Interviewer: The target is diphthamide biosynthesis protein 4 from Malassezia, possibly just one domain of it: MDHDAYAVLGVEPTDSASVIRAAYLRLARQYHPDKAGASYEAERMQHIVRAYETLYDPASRAAYDQRRRQGRAEIRVAETVSVDDMDMDEDTMQFVYPCRCGQMYAVAADAIVQGTRYVACAGCSETIHIMLDDEA

The starting design is a 71-residue helical minibinder: QERFEKLKRAFEIVADIFEELLRRNPDNRAIAKRIVERYEDGAREALKKKDPKEVALILIRLTAALKRLAQ

A model of the two together, with the target as the first chain:
Amino acid sequence: MDHDAYAVLGVEPTDSASVIRAAYLRLARQYHPDKAGASYEAERMQHIVRAYETLYDPASRAAYDQRRRQGRAEIRVAETVSVDDMDMDEDTMQFVYPCRCGQMYAVAADAIVQGTRYVACAGCSETIHIMLDDEA
Amino acid sequence: QERFEKLKRAFEIVADIFEELLRRNPDNRAIAKRIVERYEDGAREALKKKDPKEVALILIRLTAALKRLAQ
Repeated sequence: MDHDAYAVLGVEPTDSASVIRAAYLRLARQYHPDKAGASYEAERMQHIVRAYETLYDPASRAAYDQRRRQGRAEIRVAETVSVDDMDMDEDTMQFVYPCRCGQMYAVAADAIVQGTRYVACAGCSETIHIMLDDEA
Repeated sequence: QERFEKLKRAFEIVADIFEELLRRNPDNRAIAKRIVERYEDGAREALKKKDPKEVALILIRLTAALKRLAQ
């Protein structure tokens, strides 16, 4: 989640406030614009500062987390599909599943490894949820 | 070769998650290593059969297991 405040700081949403602060301080020291006039480094530092401002305050963090959950809860899912029932396109290494619009849902295997579980059809924008069977 | 490159990215993601898990909680080292070893045997068998879907499924499940350990 490249735009995610947790991803900007290189931490997990479950990490404690002290872990988040330590990550911020490490990045702030690394990307401080003190010596360089490099605008790339200054822009990156601004993203780091903004991410920390969102996460350091418990109320701001709670509001941010709630917005993330609401975004996920608002996803309309046409179907839940077990990854085992999807076919693989071996030329692209994508899992594929037919959409009722006649096109295919497609998702890269490495995206699923990284955590992607919602896939939209390029043709009609209906979304499926990918499930992993029997993990108890 | 191209298909092997795409699976390489998936293996790299698993390695990154494993290293992050140990960084956050080093006491989980023995358990995490056991999880990786269990799935690694299956992945080796799938590679011998040249079954890239099975390799991908194993990597997906390994990553999910490591993330559950971190919770």

Where do they meet?

Designer: Binder helices 1 and 3 cover a patch of the target that includes hydrophobic Val83, Met93, Phe95, Ile112, Val113 and Leu132, along with acidic Asp84, Glu90 and Asp110. Every structure and binding effect here is computed rather than measured.

Interviewer: What happens with binder Arg3 to Tyr and Ala64 to Gln?

Designer: Arg3, in helix 1, rests on target Met93, while Ala64, in helix 3, grazes target Leu132 and Glu135. The modelled interface deteriorates. Gln64 packs against Leu132, but Tyr3 hardly reaches Met93. Binder Ile60 also loses target Val113, and binder Lys67 its hydrogen bond to the target's Gln114 backbone. Either mutation could be responsible.

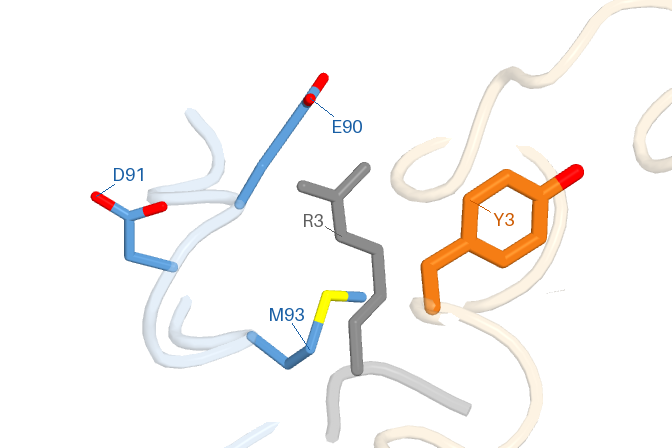
Arg3 to Tyr near target Glu90, Asp91 and Met93, with the old side chain gray, the new one orange and target residues blue. Only one of the repeated predictions is pictured each time, with dashes for its possible hydrogen bonds; the discussion ignores those that don't recur across predictions.

Interviewer: And binder Tyr39 to Arg?

Designer: Tyr39 sits in helix 2, with no lasting target contact. The predicted effect is negative. Arg39 finds no steady partner either, so the contacts offer no explanation.

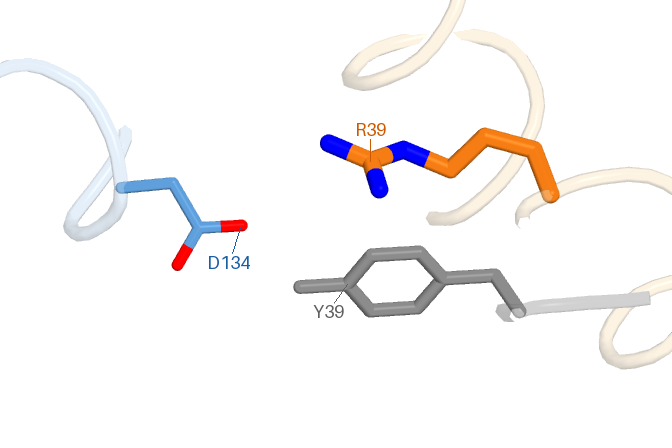
Tyr39 to Arg, with target Asp134.

Interviewer: What about binder Ala15 to Leu?

Designer: This helix 1 alanine has no consistent contact with the target. The modelled interaction gets weaker. Leu15 makes none either, but binder Ile13 loses target Asp110, so the extra bulk may disturb how the helix sits.

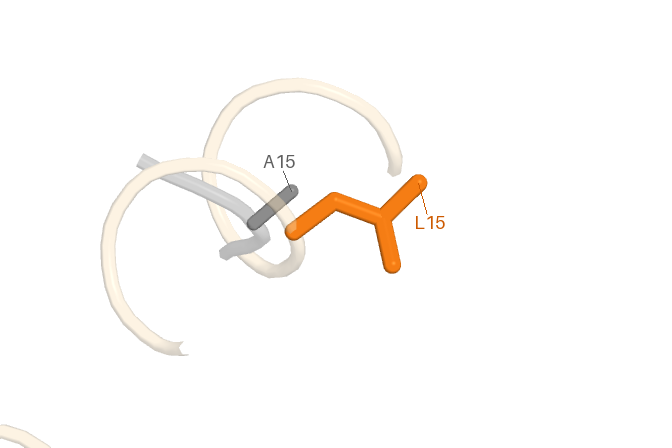
Ala15 to Leu, with no target residue close enough to show.

Interviewer: How do binder Ala56 to Ile and Ala64 to Tyr fare together?

Designer: Both are in helix 3, Ala56 against target Phe95 and Ala64 at the edge of target Leu132 and Glu135. There is a large predicted loss, and the binder finds no reliable placement. Crowding is plausible, though either larger side chain could cause it.

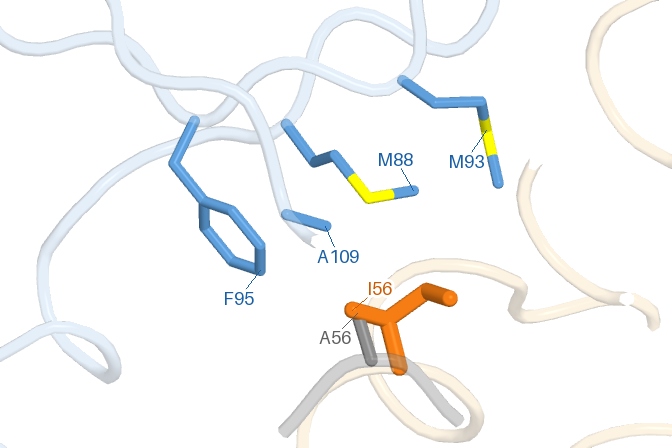
Ala56 to Ile among target Met88, Met93, Phe95 and Ala109.

Interviewer: What does binder Leu59 to Ile do?

Designer: Leu59, in helix 3, just brushes target Val113. The modelled interface deteriorates. Ile59 packs on Val113, and binder Lys67 bonds to that residue's backbone. However, binder Ile60 loses Val113, and binder Arg9 and Ala10 leave target Asp110. The changed shape may improve one contact at the expense of others.

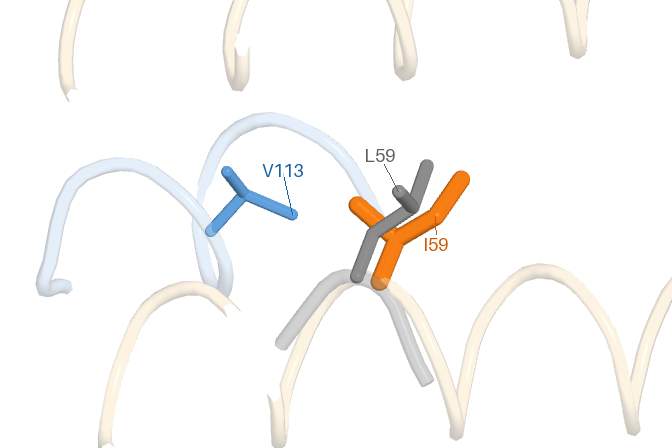
Leu59 to Ile beside target Val113.

Interviewer: And binder Ile60 to Trp?

Designer: Ile60, midway along helix 3, nestles among target Phe95, Ile112, Val113 and Leu132. The predicted effect is strongly negative, with no dependable bound arrangement. Tryptophan's double ring is probably a poor fit for that hydrophobic pocket.

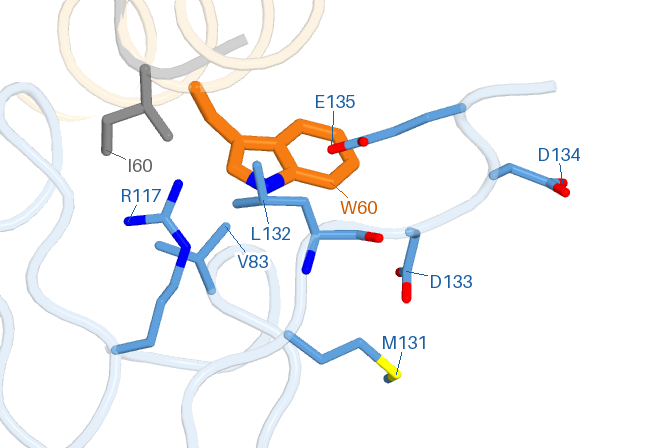
Ile60 to Trp, with the variant overlaid on the parent's pose, near target Val83, Arg117 and Met131 through Glu135.

Interviewer: Take binder Lys6 to Arg with Leu59 to Tyr.

Designer: Lys6, in helix 1, lies against target Met93, and Leu59 skims target Val113. The modelled interaction gets much weaker. Arg6 only grazes target Met93 and Asp110, Tyr59 only grazes Val113, and binder Arg9, Ala10 and Ile13 all lose Asp110. Helix 1 seems to be unseated, though I can't say by which mutation.

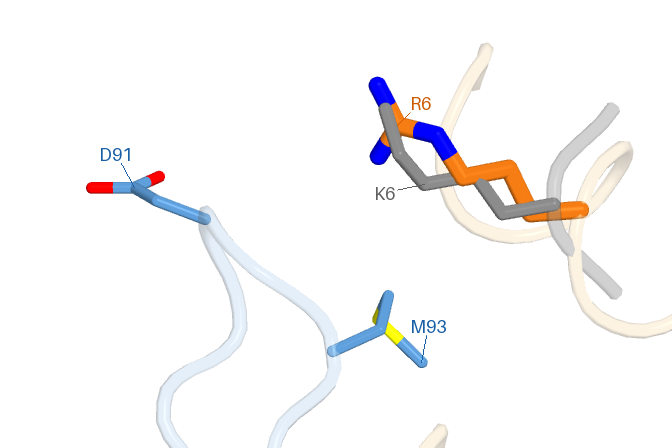
Lys6 to Arg near target Asp91 and Met93, with the old binder overlaid on the new pose.

Interviewer: What about binder Lys6 to Gln with Arg68 to Met?

Designer: Lys6 packs on target Met93, and Arg68, late in helix 3, lightly touches target Glu135. The pair brings a predicted loss. Gln6 keeps Met93, Met68 has no steady contact, and binder Ala10 and Ile13 lose target Asp110. Removing two positive charges beside an acidic surface may contribute.

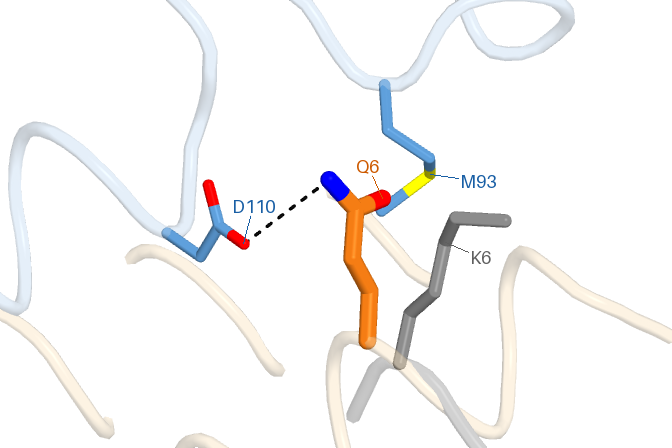
Lys6 to Gln near target Met93 and Asp110, with the old binder overlaid on the new pose.

Interviewer: And binder Thr63 to Ala?

Designer: Thr63, in helix 3, presses on target Val113. The modelled interface improves, and this variant becomes the parent sequence. Ala63 hardly touches Val113. Alanine favors helices more than threonine does, and may spare the binder an awkward hydroxyl against a hydrophobic side chain.

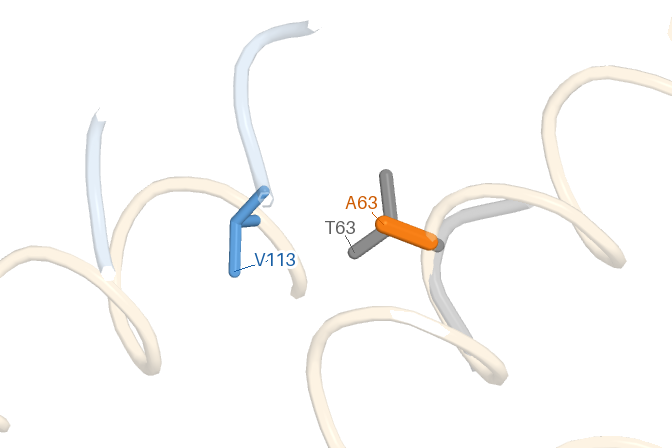
Thr63 to Ala beside target Val113, with the old binder overlaid on the new pose.

Interviewer: What happens with binder Lys53 to Ala?

Designer: From helix 3, Lys53 hydrogen-bonds to the backbone of target Asp84 and Met86 and lies along target Met88 and Phe95. The modelled interaction gets weaker. Ala53 retains only Met88, though binder Ala63 now packs on target Val113. Lysine probably serves twice here, with its carbon chain packing and its amine bonding.

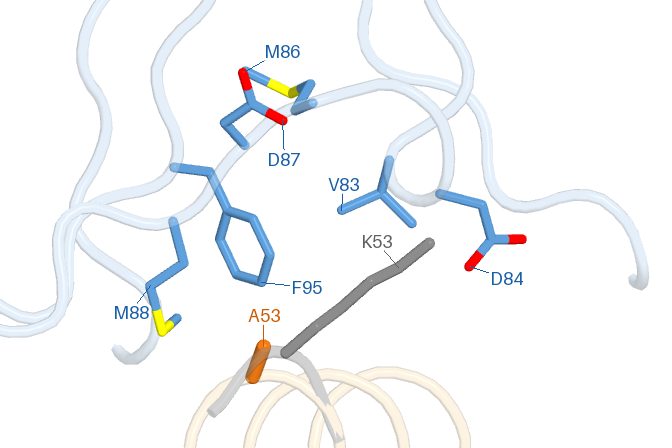
Lys53 to Ala among target Val83, Asp84, Met86, Asp87, Met88 and Phe95.

Interviewer: And binder Ala43 to Leu?

Designer: Ala43 is in helix 2 and has no stable target contact. This gives a predicted gain, so Leu43 joins Ala63 in the parent sequence. The leucine makes no steady target contact either. It might firm up the binder's own packing, but that is conjecture.

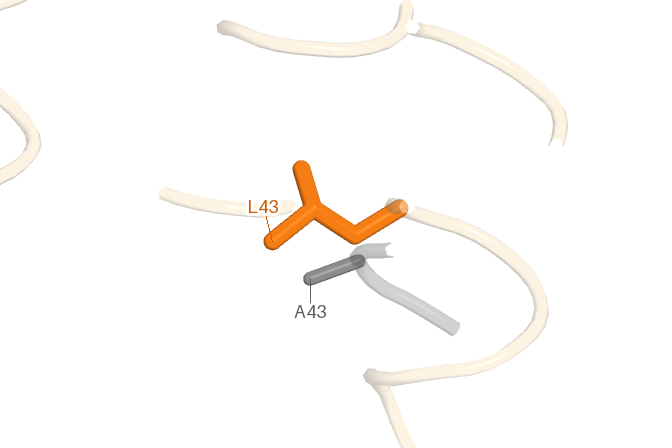
Ala43 to Leu, with no target residue near enough to show.

Interviewer: How about binder Ile60 to Leu with Gln71 to Asn?

Designer: Ile60 contacts target Phe95, Ile112, Val113 and Leu132, while Gln71, at the chain's end, has no regular partner. The modelled interface deteriorates sharply. Leu60 keeps all those neighbors and adds target Val83, and Asn71 stays free, so the contacts don't account for it. I suspect the pocket prefers isoleucine's shape, but the mutations aren't separated.

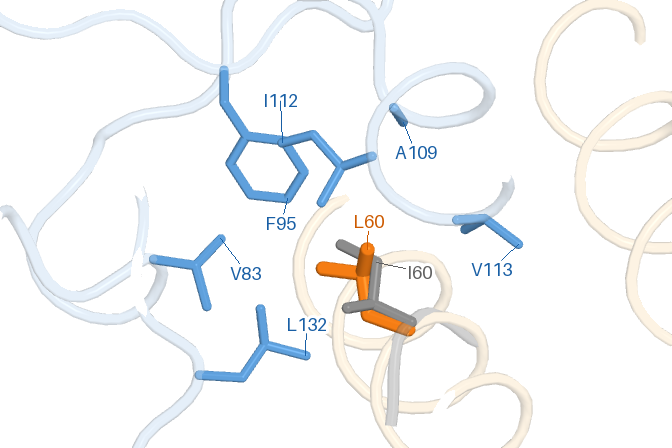
Ile60 to Leu among target Val83, Phe95, Ala109, Ile112, Val113 and Leu132.

Interviewer: What does binder Arg23 to His do?

Designer: Arg23, in helix 1, comes near the target's Arg26, another positive charge. The predicted effect is neutral, and the parent sequence stays. His23 has no steady contact, while binder Arg61 gains a salt bridge to target Asp134. Any repulsion was probably minor.

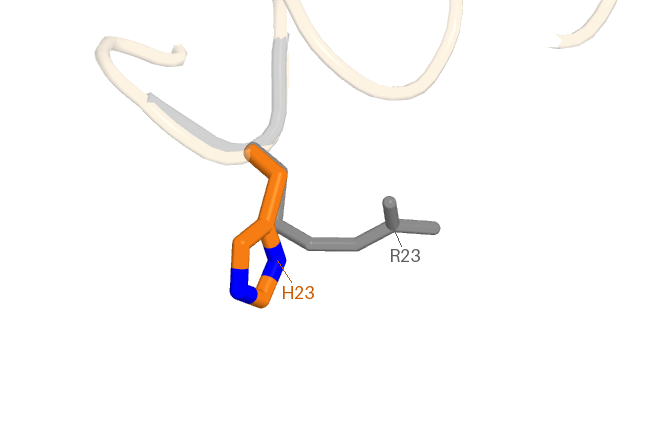
Arg23 to His, with the old binder overlaid on the new pose and no target residue close enough to show.

Interviewer: And binder Ile13 to Pro?

Designer: Ile13 reaches from helix 1 to target Asp110, Val113 and Gln114. The predicted loss is large. Pro13 keeps the latter two, but Asp110 loses it and binder Arg9 and Ala10 as well, and binder Arg3 leaves target Met93. Proline lacks the backbone hydrogen a helix needs, so it likely distorts this stretch.

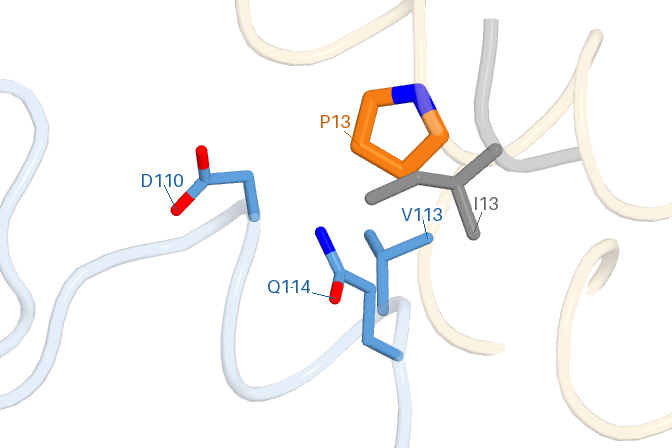
Ile13 to Pro beside target Asp110, Val113 and Gln114.

Interviewer: Take binder Leu57 to Lys with Lys67 to Trp.

Designer: Both are in helix 3. Leu57 packs on target Val83 and Phe95, and Lys67 bonds to the target's Gln114 backbone. The modelled interaction becomes far weaker. Lys57 gives up Val83 and bonds to the backbone of target Asp84 and Met86, while Trp67 lies on target Val113 and Gln114. The binder shifts, forming salt bridges to target Asp87 and Asp91, but its Arg3, Lys6 and Leu7 all abandon target Met93. The new polar contacts apparently can't replace that packing, whichever mutation drives the shift.

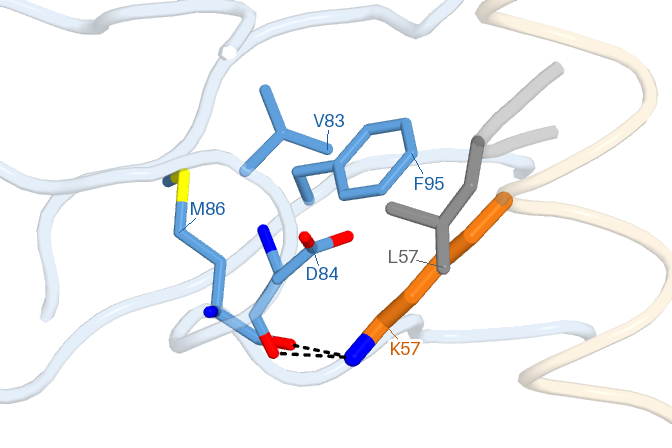
Leu57 to Lys among target Val83, Asp84, Met86 and Phe95.

Interviewer: What about binder Ala64 to Ile?

Designer: Ala64 makes only glancing contact with target Leu132. The predicted effect is negative, even though Ile64 packs on Leu132 and binder Lys67 gains a bond to the target's Val113 backbone. The variants with glutamine or tyrosine here also lost ground, so a small residue may fit best.

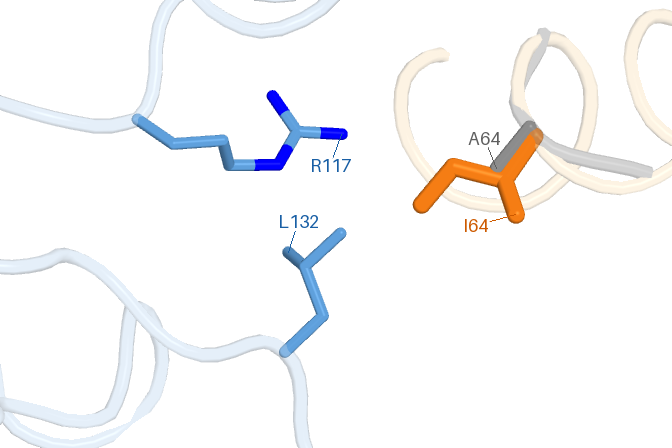
Ala64 to Ile near target Arg117 and Leu132, with the old binder overlaid on the new pose.

Interviewer: And binder Ala63 to Met with Arg68 to Leu?

Designer: Ala63 brushes target Val113, and Arg68 brushes target Asp134 and Glu135. The modelled interface deteriorates. Met63 packs on Val113, Leu68 has no steady partner, and binder Ile13 loses target Asp110. Bulk at 63 or lost charge at 68 could each explain it.

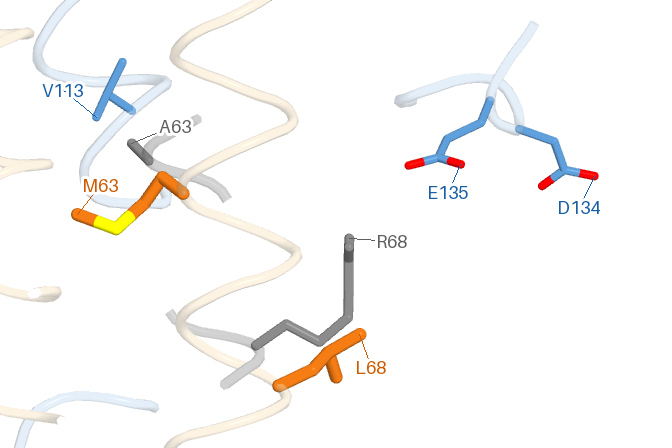
Ala63 to Met and Arg68 to Leu, with target Val113, Asp134 and Glu135.

Interviewer: How do binder Lys6 to Ser and Ala10 to Met fare?

Designer: In the current parent, Lys6 bonds to the target's Asp91 backbone and packs on its Met93. Ala10, a turn further along helix 1, touches target Asp110. The modelled interaction gets stronger, and both mutations enter the parent sequence. Ser6 keeps only Met93, while Met10 spans target Ala109, Asp110 and Val113. That broader packing may outweigh two costs: binder Lys53 loses its bond to target Asp84, and binder Asp51 nears the like-charged target Glu90. Neither mutation appears alone, so the credit is shared.

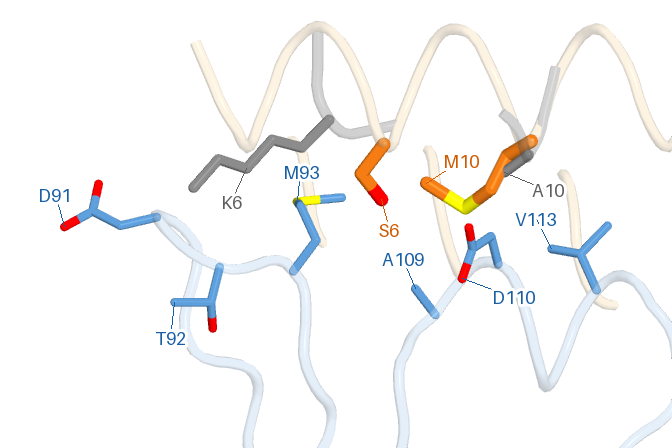
Ala10 to Met and Lys6 to Ser, with target Asp91, Thr92, Met93, Ala109, Asp110 and Val113.

Interviewer: And binder Leu7 to Gln?

Designer: Leu7, in helix 1, rests against target Met93. The modelled interface is about as good as before, and the parent keeps leucine. Gln7 scarcely reaches Met93, and binder Arg3 loses its backbone bond to target Glu90 and salt bridge to target Asp91. New packing of binder Pro52 on target Met88 may compensate.

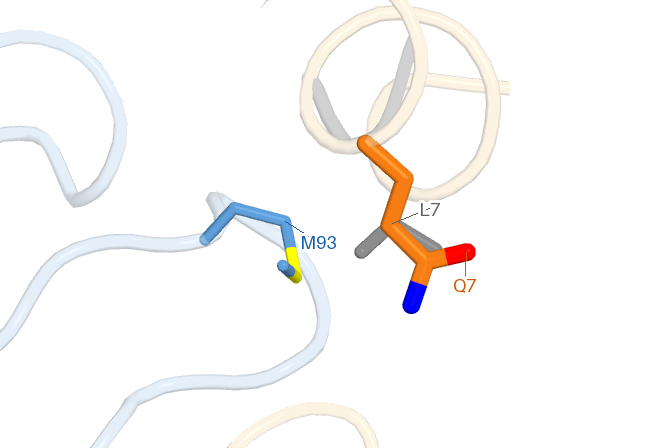
Leu7 to Gln beside target Met93.

Interviewer: Which design is best overall?

Designer: The one carrying Lys6 to Ser, Ala10 to Met, Ala43 to Leu and Thr63 to Ala. Its predicted gain over the start is large, and its interface is modelled with confidence.

Its sequence is: QERFESLKRMFEIVADIFEELLRRNPDNRAIAKRIVERYEDGLREALKKKDPKEVALILIRLAAALKRLAQ

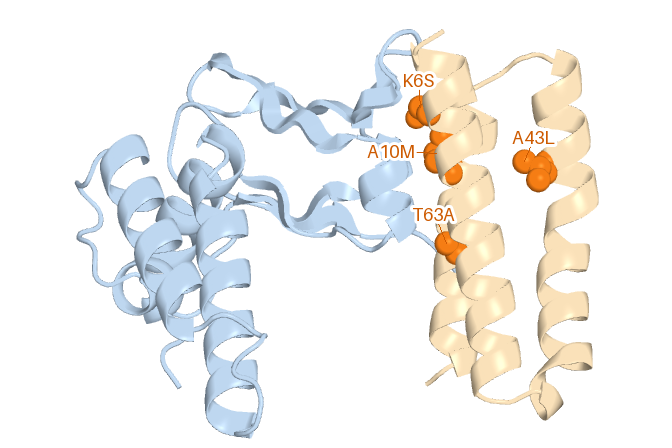
The final complex, with the target pale blue, the binder pale orange and the changed side chains as orange spheres.

Interviewer: So what does this target want from a binder?

Designer: The predictions favor a closely fitted hydrophobic center on binder helix 3, with Ile60 among target Phe95, Ile112, Val113 and Leu132, and Ala56 and Leu57 on Phe95. Nearby, they prefer alanine at 63 and 64 and leucine at 59. On binder helix 1, they favor Met10, paired with Ser6, and Ile13 over target Asp110 and Val113. Away from the interface, leucine suits binder position 43.

Around the rim, the best model uses long, positive side chains. Binder Lys53 and Lys67 bond to the target's backbone, while binder Arg3, Arg9 and Arg61 pair with target Asp91, Asp110 and Asp84, respectively. Of these, only Lys53 is probed by a lone mutation.

The predictions argue against proline within helix 1, added bulk at 60 or 64, shortening Lys53, and changes that pull helix 1 off target Asp110. On this surface, fit seems to matter more than extra contacts.